# Designing a minibinder for a bacterial MaoC-like domain-containing protein

Target sequence: MSPLYLDDLSPAQRFTTPGITLTEAEIIDFAWRYDPQPFHLDVNAAAASPYGGLIASGFQSLALAFRLFIQSGIFSHSSIGSPGIDELRWLAPVRPGDTLHTEIEVLEVKPSSSKPDRGIARLKYVAANQRGETVLSFIVMHLLKRQTT

Starting minibinder: SSLEEFEKRFLEFLKEADAGDEEKMIEAFENMADAFEKAQADGAKAGSPPFKNAEDLERFYMRMGEETGNPNILIYFLLFAFSPFLSK

Co-folded model of the target and the binder:
Amino acid sequence: MSPLYLDDLSPAQRFTTPGITLTEAEIIDFAWRYDPQPFHLDVNAAAASPYGGLIASGFQSLALAFRLFIQSGIFSHSSIGSPGIDELRWLAPVRPGDTLHTEIEVLEVKPSSSKPDRGIARLKYVAANQRGETVLSFIVMHLLKRQTT
Amino acid sequence: SSLEEFEKRFLEFLKEADAGDEEKMIEAFENMADAFEKAQADGAKAGSPPFKNAEDLERFYMRMGEETGNPNILIYFLLFAFSPFLSK
Repeated sequence: MSPLYLDDLSPAQRFTTPGITLTEAEIIDFAWRYDPQPFHLDVNAAAASPYGGLIASGFQSLALAFRLFIQSGIFSHSSIGSPGIDELRWLAPVRPGDTLHTEIEVLEVKPSSSKPDRGIARLKYVAANQRGETVLSFIVMHLLKRQTT
Repeated sequence: SSLEEFEKRFLEFLKEADAGDEEKMIEAFENMADAFEKAQADGAKAGSPPFKNAEDLERFYMRMGEETGNPNILIYFLLFAFSPFLSK
């Protein structure tokens, strides 16, 4: 399937991603680099915590949910970038061995008021685990080019 | 230099992202993205683009976060690092 441009998107359009399994080593490595809370990097501290065991950083789950969609290449020709997110909700913990996938819905498509070759699309990302539990949701603003011909 | 221009536009984006005016934030982001592409192109002509991979960009974002104290810098890095700018 060809990469998509702004003009190819409409509200209610949906996409799905493959899954990715998170390992304990990946969770600890991310936490050491970016989010060094004891319950993200120390299995003994995590076991003693209200979480009862190691959990991934919410930032790691966000990055994976976004990456799963972007890796498809569907916006590889059109994307100008994604300047931010809205309505971020961390809804359930993510643990070693969990497999995440993302479902995406187009919420809004709006042409640029000042640049006729582009616009924005707001896409809702919902990440779920192997048990069907939603673990996070958020909205990404995608700046996308229109197709030139 | 074009790298200095990219850094200036990056700082302007951080300011506008927190200011609440969506149109100004979008414009600042577009200016930053244009400056990034120019810095990469100029560096490539000279044989050394400033950002060869996601790790180079990570170091830039982390430095900017330390210098500015911006609490959202990790989110901005994660969104940018997986964008088509680095899909080469």

All structures and effects on binding described here come from a prediction model, with nothing measured in the lab.

## F77K+P84V

With F77K+P84V, the binder is predicted to bind much worse than the starting design. In helix 4, F77 only grazes the target's Y34, whereas the lysine rests against it. V84 gives up the proline's contact with the target's S79. These small differences don't explain so large a drop, though replacing an aromatic ring with a charge might unsettle the binder's own packing.

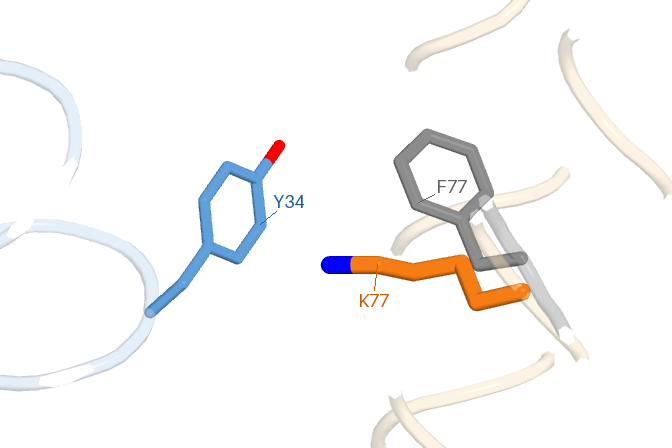
F77K beside the target's Y34, with the old side chain in gray, the new one in orange and target residues in blue. The close-ups each come from a single predicted structure, whose polar contacts are dashed; the text follows the consensus of the predictions, so the two can differ.

## E30K+F82W

The model expects this pair to bind worse than the starting design, which is still the running best. E30, in helix 2, forms salt bridges with the target's K115 and R118, and lysine instead brings a positive charge close to R118. In helix 4, F82 lies against the target's A63, F66 and R67, but the bulkier tryptophan keeps only R67. Repulsion and poorer fit could both contribute.

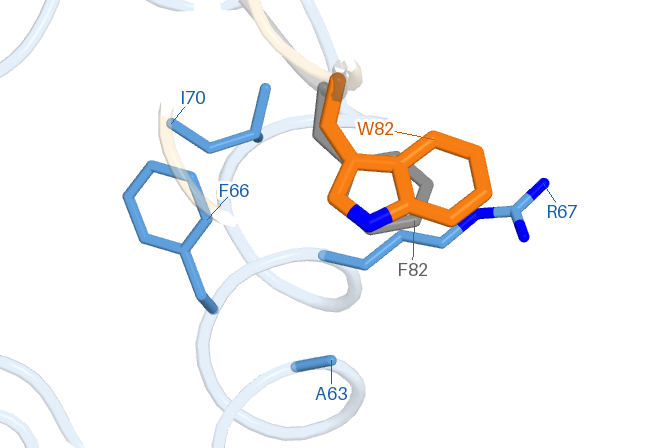
F82W with the target's A63, F66, R67 and I70.

## E23D+F29K+F77M+P84M

Predicted binding is worse with these four changes. The shorter D23 loses a hydrogen bond to the target's S113. F29, in helix 2, covers the target's G81, S82, P83 and L143, while lysine lets go of G81 and hydrogen-bonds to the S82 backbone. M77 and M84 pick up the target's Y34 and I80, respectively. A flat ring probably suits the loop around P83 better than a flexible, charged chain.

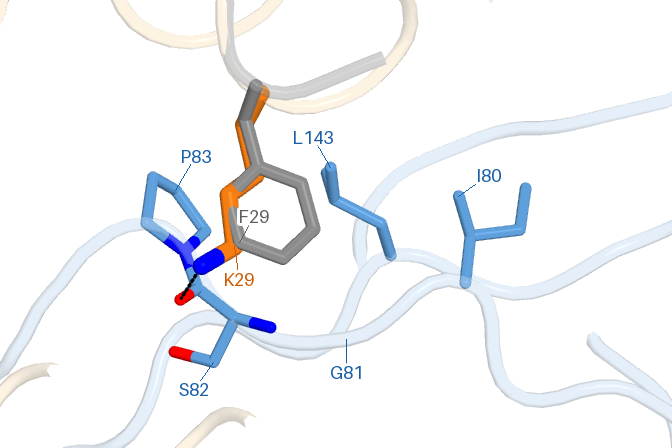
F29K at the target's I80, G81, S82, P83 and L143.

## E58R+P84R

E58R+P84R is predicted to bind about as well as the running best and is not kept. In helix 3, R58 still leans on the target's Y34 but lacks the glutamate's hydrogen bond to it. R84 trades contact with the target's S79 for a hydrogen bond to the I80 backbone. Either both positions are tolerant, or a gain offsets a loss.

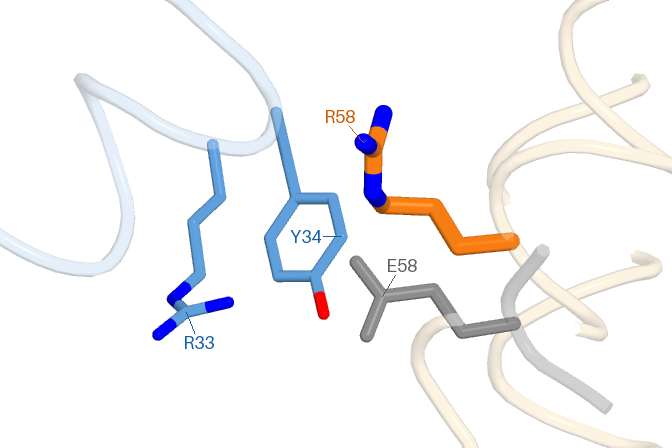
E58R near the target's R33 and Y34.

## L74A+Y76F

This variant is predicted to bind far worse. L74, in helix 4, sits against the target's Y34 and F59, and alanine is too short to hold either. F76 reaches the target's I85, where the tyrosine only brushed P83. The binder also shifts, and its E30 loses both salt bridges. Uncovering the aromatic patch is a likely cause, although Y76F may share the blame.

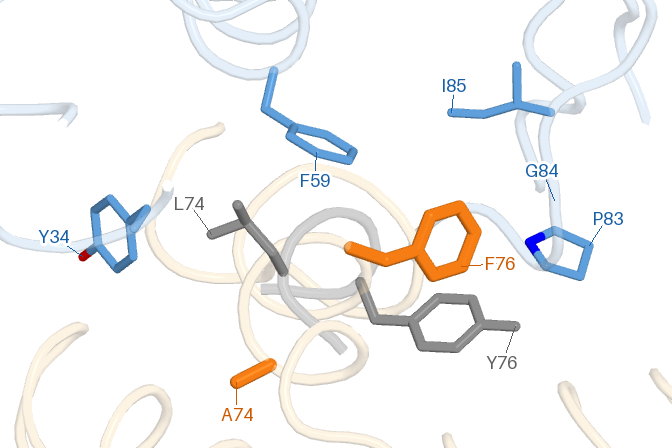
L74A and Y76F with the target's Y34, F59, P83, G84 and I85.

## E58N+L74F+L78W+F82S

Here the computed binding is much worse. N58 loses the target's Y34. F74 adds the target's F30 to the leucine's contacts, and W78 keeps A63 while exchanging F59 for F30 and Y34. The small S82 retains only F66 of its three target partners. Two enlarged side chains may crowd the same patch while serine leaves a hydrophobic surface bare, but the effects can't be separated.

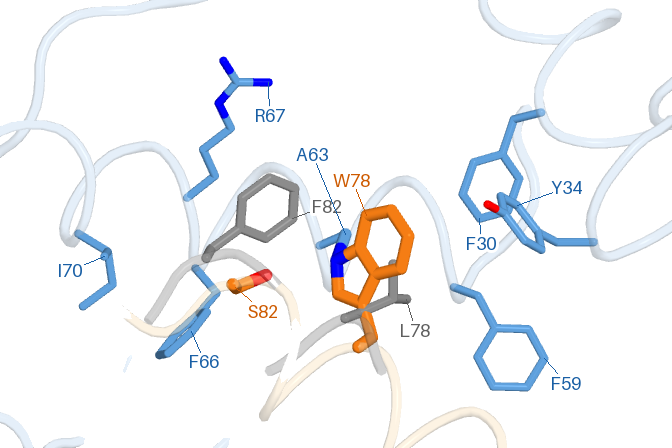
L78W and F82S among the target's F30, Y34, F59, A63, F66 and R67.

## M25K+F29R+L74Q+Y76F

The prediction for this set is far worse binding. K25 keeps the target's P83 but loses M141. R29 preserves the phenylalanine's contacts and adds hydrogen bonds to the backbone of the target's I80 and S82. Q74 leaves the target's Y34 and F59, F76 again meets its I85, and the binder shifts. The new hydrogen bonds apparently can't make up for putting polar side chains in three hydrophobic positions.

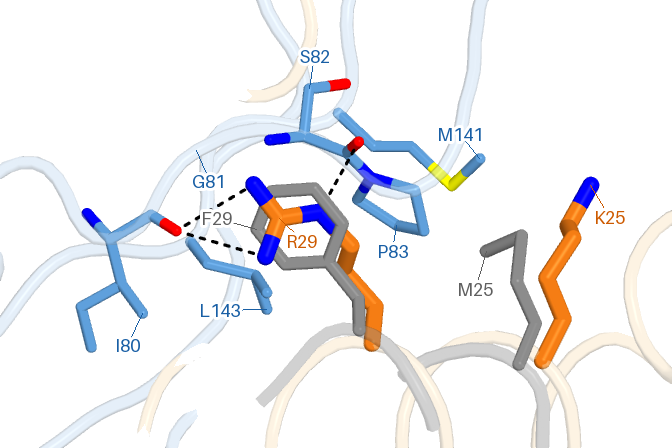
M25K and F29R beside the target's I80, S82, P83, M141 and L143.

## F82Y+P84V

F82Y+P84V is predicted to bind better, and both changes go into the new running best. Unlike tryptophan or serine, Y82 holds on to the target's A63, F66 and R67. Its hydroxyl may suit the polar edge by the arginine, though no new hydrogen bond appears. V84 makes no lasting contact, and the binder's I26 moves from the target's M141 to I120.

The contacts don't clearly explain the gain. Since P84V is acceptable here, F77K becomes the likelier culprit in the first variant.

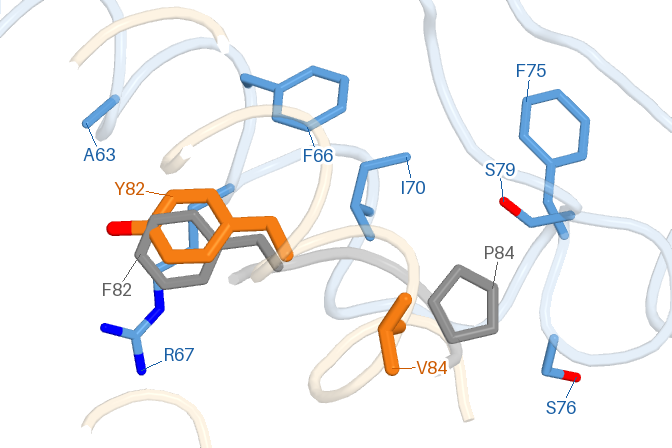
F82Y and P84V near the target's A63, F66, R67, I70 and S79.

## F13M+L78I

Predicted binding holds roughly level with F13M+L78I, so the running best stays. In helix 1, M13 loses the phenylalanine's contact with the target's P83. I78 keeps the target's A63 and adds L62. Position 78 seems to accept another hydrophobic side chain of the same size.

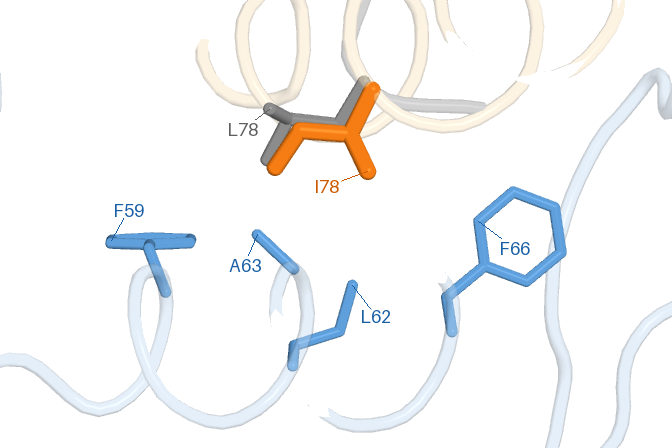
L78I with the target's F59, L62, A63 and F66.

## E22D+F29H+L78V+F80Q

Together these changes are predicted to bind worse. D22 loses a salt bridge with the target's R122, though it also escapes the like charge of D86. H29 and V78 keep their predecessors' partners, and Q80 drops a faint contact with the target's I80. Smaller or more polar side chains may bury less hydrophobic surface even when they touch the same residues.

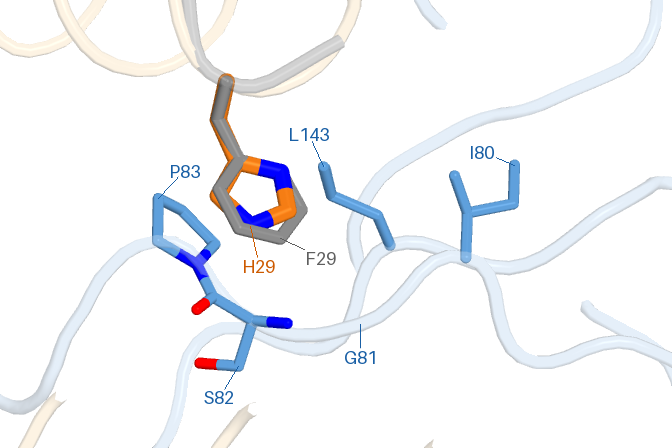
F29H against the target's I80, G81, S82, P83 and L143.

## E22Y+F29M+E58W+Y82F

Much worse binding is predicted for this variant. The model can't place it reliably on the target, so its new contacts are unknown. The changes remove the glutamates that meet the target's R122 and Y34, take the ring away from its P83 loop, and undo F82Y. The starting design docks with F82, so that reversal alone is an unlikely explanation.

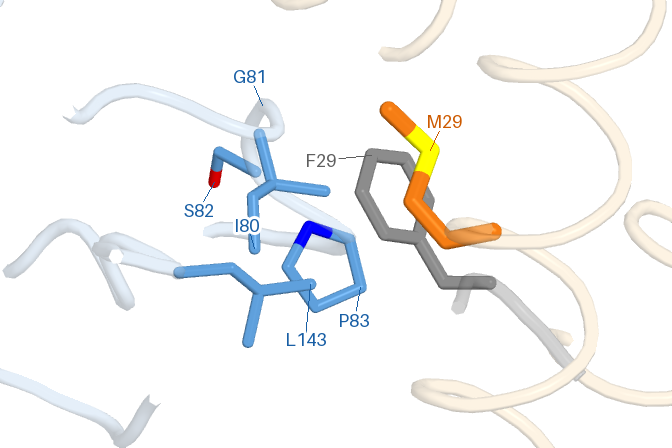
F29M with the target's I80, G81, S82, P83 and L143.

## F29S+L74Y+L79F+F80H

This combination is expected to bind far worse. Of the phenylalanine's target partners, S29 keeps only P83. Y74 still meets the target's Y34 and F59, while H80 makes no stable contact. L79, in helix 4, nestles against the target's F66, S82, G84 and I85, but phenylalanine misses S82 and G84. Both position 29 and position 79 thus lose their hold on the same loop, which may account for the drop.

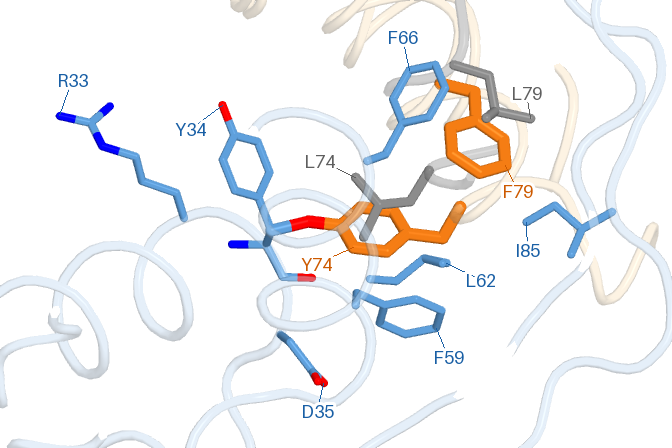
L74Y and L79F with the target's Y34, F59, L62, F66 and I85.

## A33N+E58Q

With A33N+E58Q, the binder is predicted to bind worse. In helix 2, N33 hydrogen-bonds to the backbone of the target's I80, which alanine scarcely reached. Q58 stays against the target's Y34 without the glutamate's hydrogen bond. E58R lost that same bond in a variant with no net penalty, so the contacts leave this result unexplained.

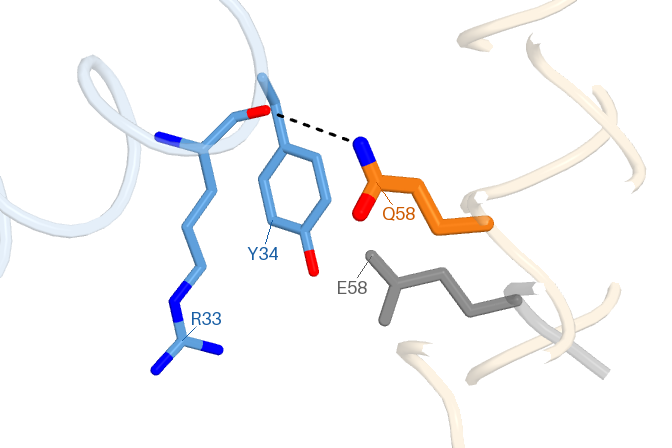
E58Q next to the target's R33 and Y34.

## E22T+E30L+L79N+S87M

The modelled binding becomes much worse, and no trustworthy docked structure emerges. Two acidic side chains disappear from beside the target's basic residues, and S87, at the fringe of the interface, grows larger. L79N puts a polar amide where leucine met the target's F66 and I85. That looks chemically costly, but it is not tested alone.

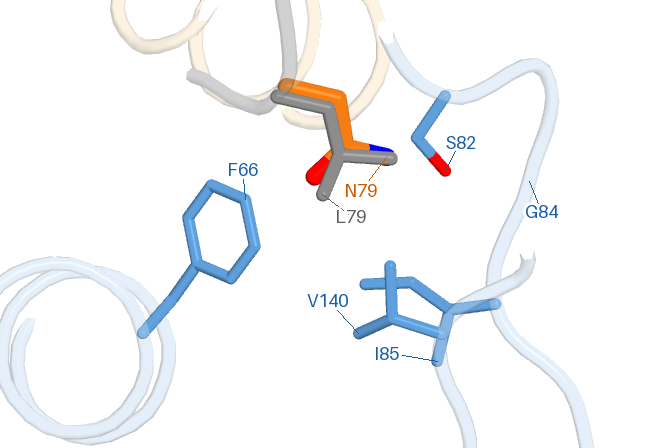
L79N among the target's F66, S82, G84, I85 and V140.

## E5D+A54L+M64K+L74F

This variant is predicted to bind better and becomes the running best, with all four changes retained. Positions 5, 54 and 64 have no stable target contact before or after. F74 keeps the target's Y34 and F59 and extends to F30 and A63, setting a ring into an aromatic cluster.

That makes L74F the most plausible contributor, although the others could act through the binder's fold. Its earlier appearance alongside E58N, L78W and F82S shows how companion changes might hide a useful one.

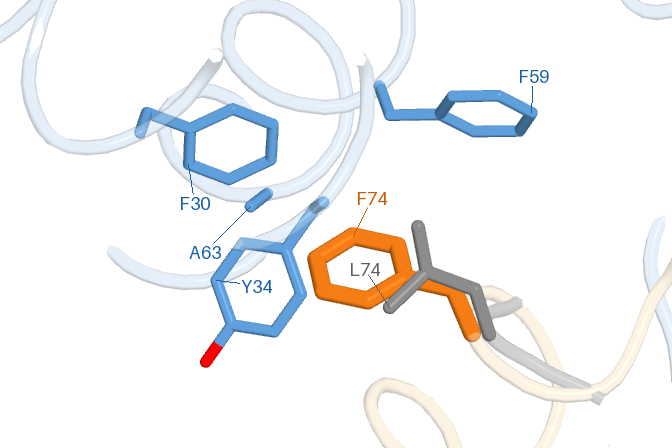
L74F with the target's F30, Y34, F59 and A63.

## E22A+L78F

E22A+L78F leaves predicted binding essentially unchanged and is not carried forward. A22 gives up the salt bridge with the target's R122 and the contact with M141. F78 adds the target's F66 to L62 and A63. The extra packing may offset the loss, or the salt bridge may simply matter little.

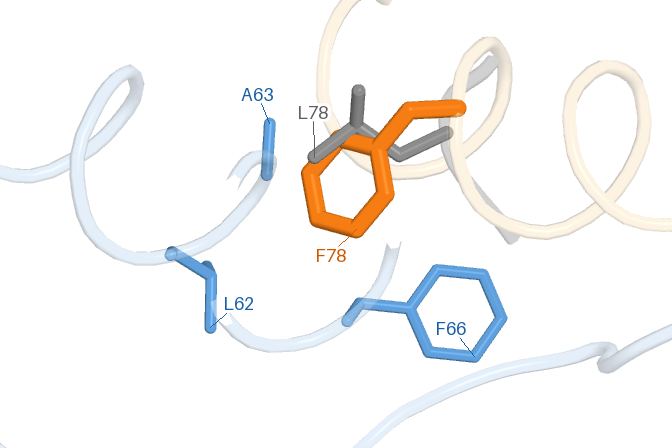
L78F against the target's L62, A63 and F66.

## E22L+L79I

The model predicts worse binding for this pair. L22 touches the target's M141 but can't form the R122 salt bridge, and I79 has the same target partners as leucine. Elsewhere, the binder's I26 and F29 lose the target's M141 and I80, respectively. Because the previous variant tolerated losing the salt bridge, suspicion leans toward isoleucine, whose branch near the backbone may fit less well.

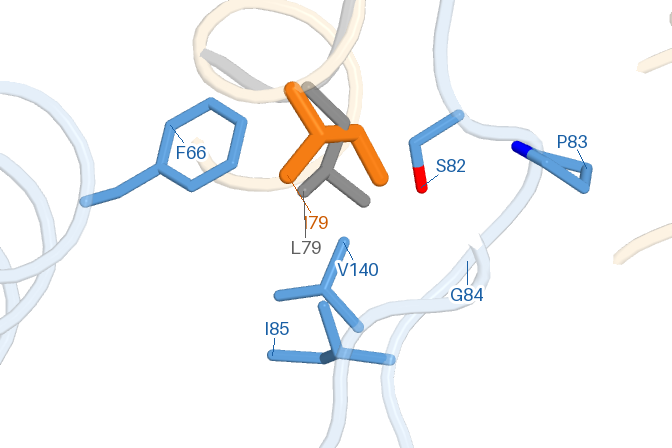
L79I beside the target's F66, S82, G84 and I85.

## F13T+Y76V+L79Y+F80Y

These changes are predicted to make binding far worse, and the binder's placement is too uncertain to read contacts from. F13T and Y76V remove rings near the target's P83, while F80Y alters a marginal contact with the same loop. L79Y puts a large, polar-tipped ring in leucine's place by the target's F66 and I85. Crowding there is plausible but unproven.

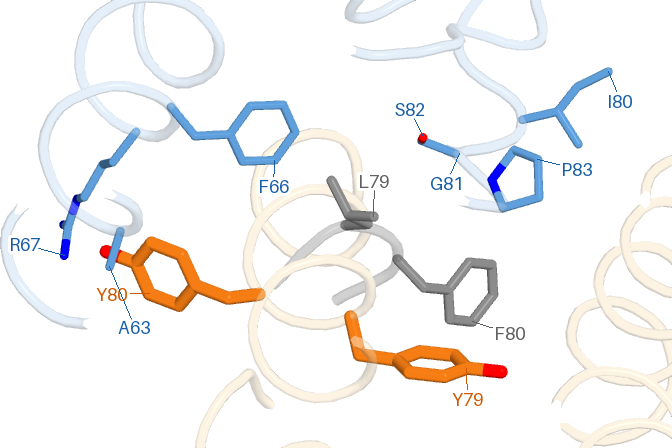
L79Y and F80Y, laid onto the earlier design's pose, near the target's F66, I80, G81, S82 and P83.

## M25F+N53S+K64F+K88R

Predicted binding is worse than for the running best. F25 meets the target's P83 and M141, as methionine did, and positions 53 and 64 stay off the interface. R88 gains a hydrogen bond to the target's S79 backbone. However, the binder's E22 and I26 lose the target's M141, and F29 loses its I80. The rigid ring at 25 may be nudging helix 2 out of place.

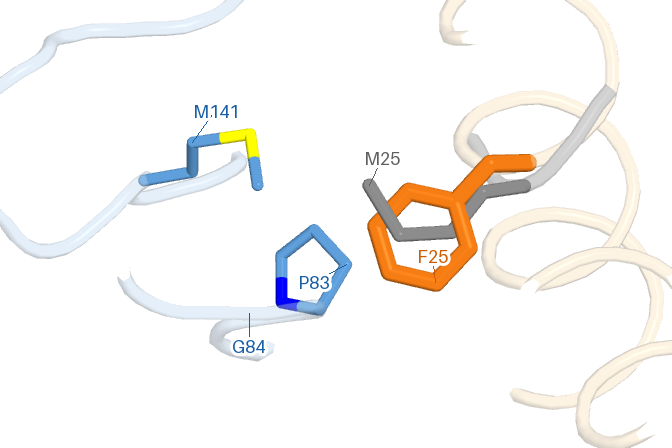
M25F with the target's P83, G84 and M141.

## The best design and what the target wants

The best design carries E5D+A54L+M64K+L74F+F82Y+P84V. It is predicted to bind much better than the starting design, with a confidently modelled interface.

Final sequence: SSLEDFEKRFLEFLKEADAGDEEKMIEAFENMADAFEKAQADGAKAGSPPFKNLEDLERFYMRKGEETGNPNIFIYFLLFAYSVFLSK

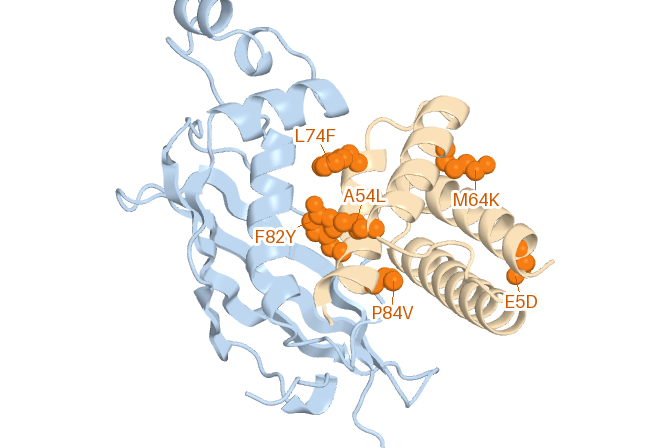
The final complex, with the target in pale blue, the binder in pale orange and side chains that differ from the start as orange spheres.

The predictions favor a hydrophobic face on the binder's helix 4. Phenylalanine at 74 fits the target's F30, Y34, F59 and A63, with I75 alongside. Position 78 takes leucine, isoleucine or phenylalanine against the target's L62 and A63. Leucine is favored at 79, by the target's F66 and I85, and every variant replacing it is predicted to bind worse. Tyrosine or phenylalanine at 82 spans the target's A63, F66 and R67.

On helix 2, the predictions favor F29 over the target's loop from I80 to P83, supported by M25 and I26 near its M141. An acidic side chain at 30 complements the target's K115 and R118. The binder's E22 and E58 make polar contacts that seem more negotiable, and position 84 accepts quite different side chains.

Most changes were tested in groups, so the cautions are inferences. The predictions argue against alanine or glutamine at 74, lysine at 77, tryptophan or serine at 82, a positive charge at 30, and trading the ring at 29 for new backbone hydrogen bonds.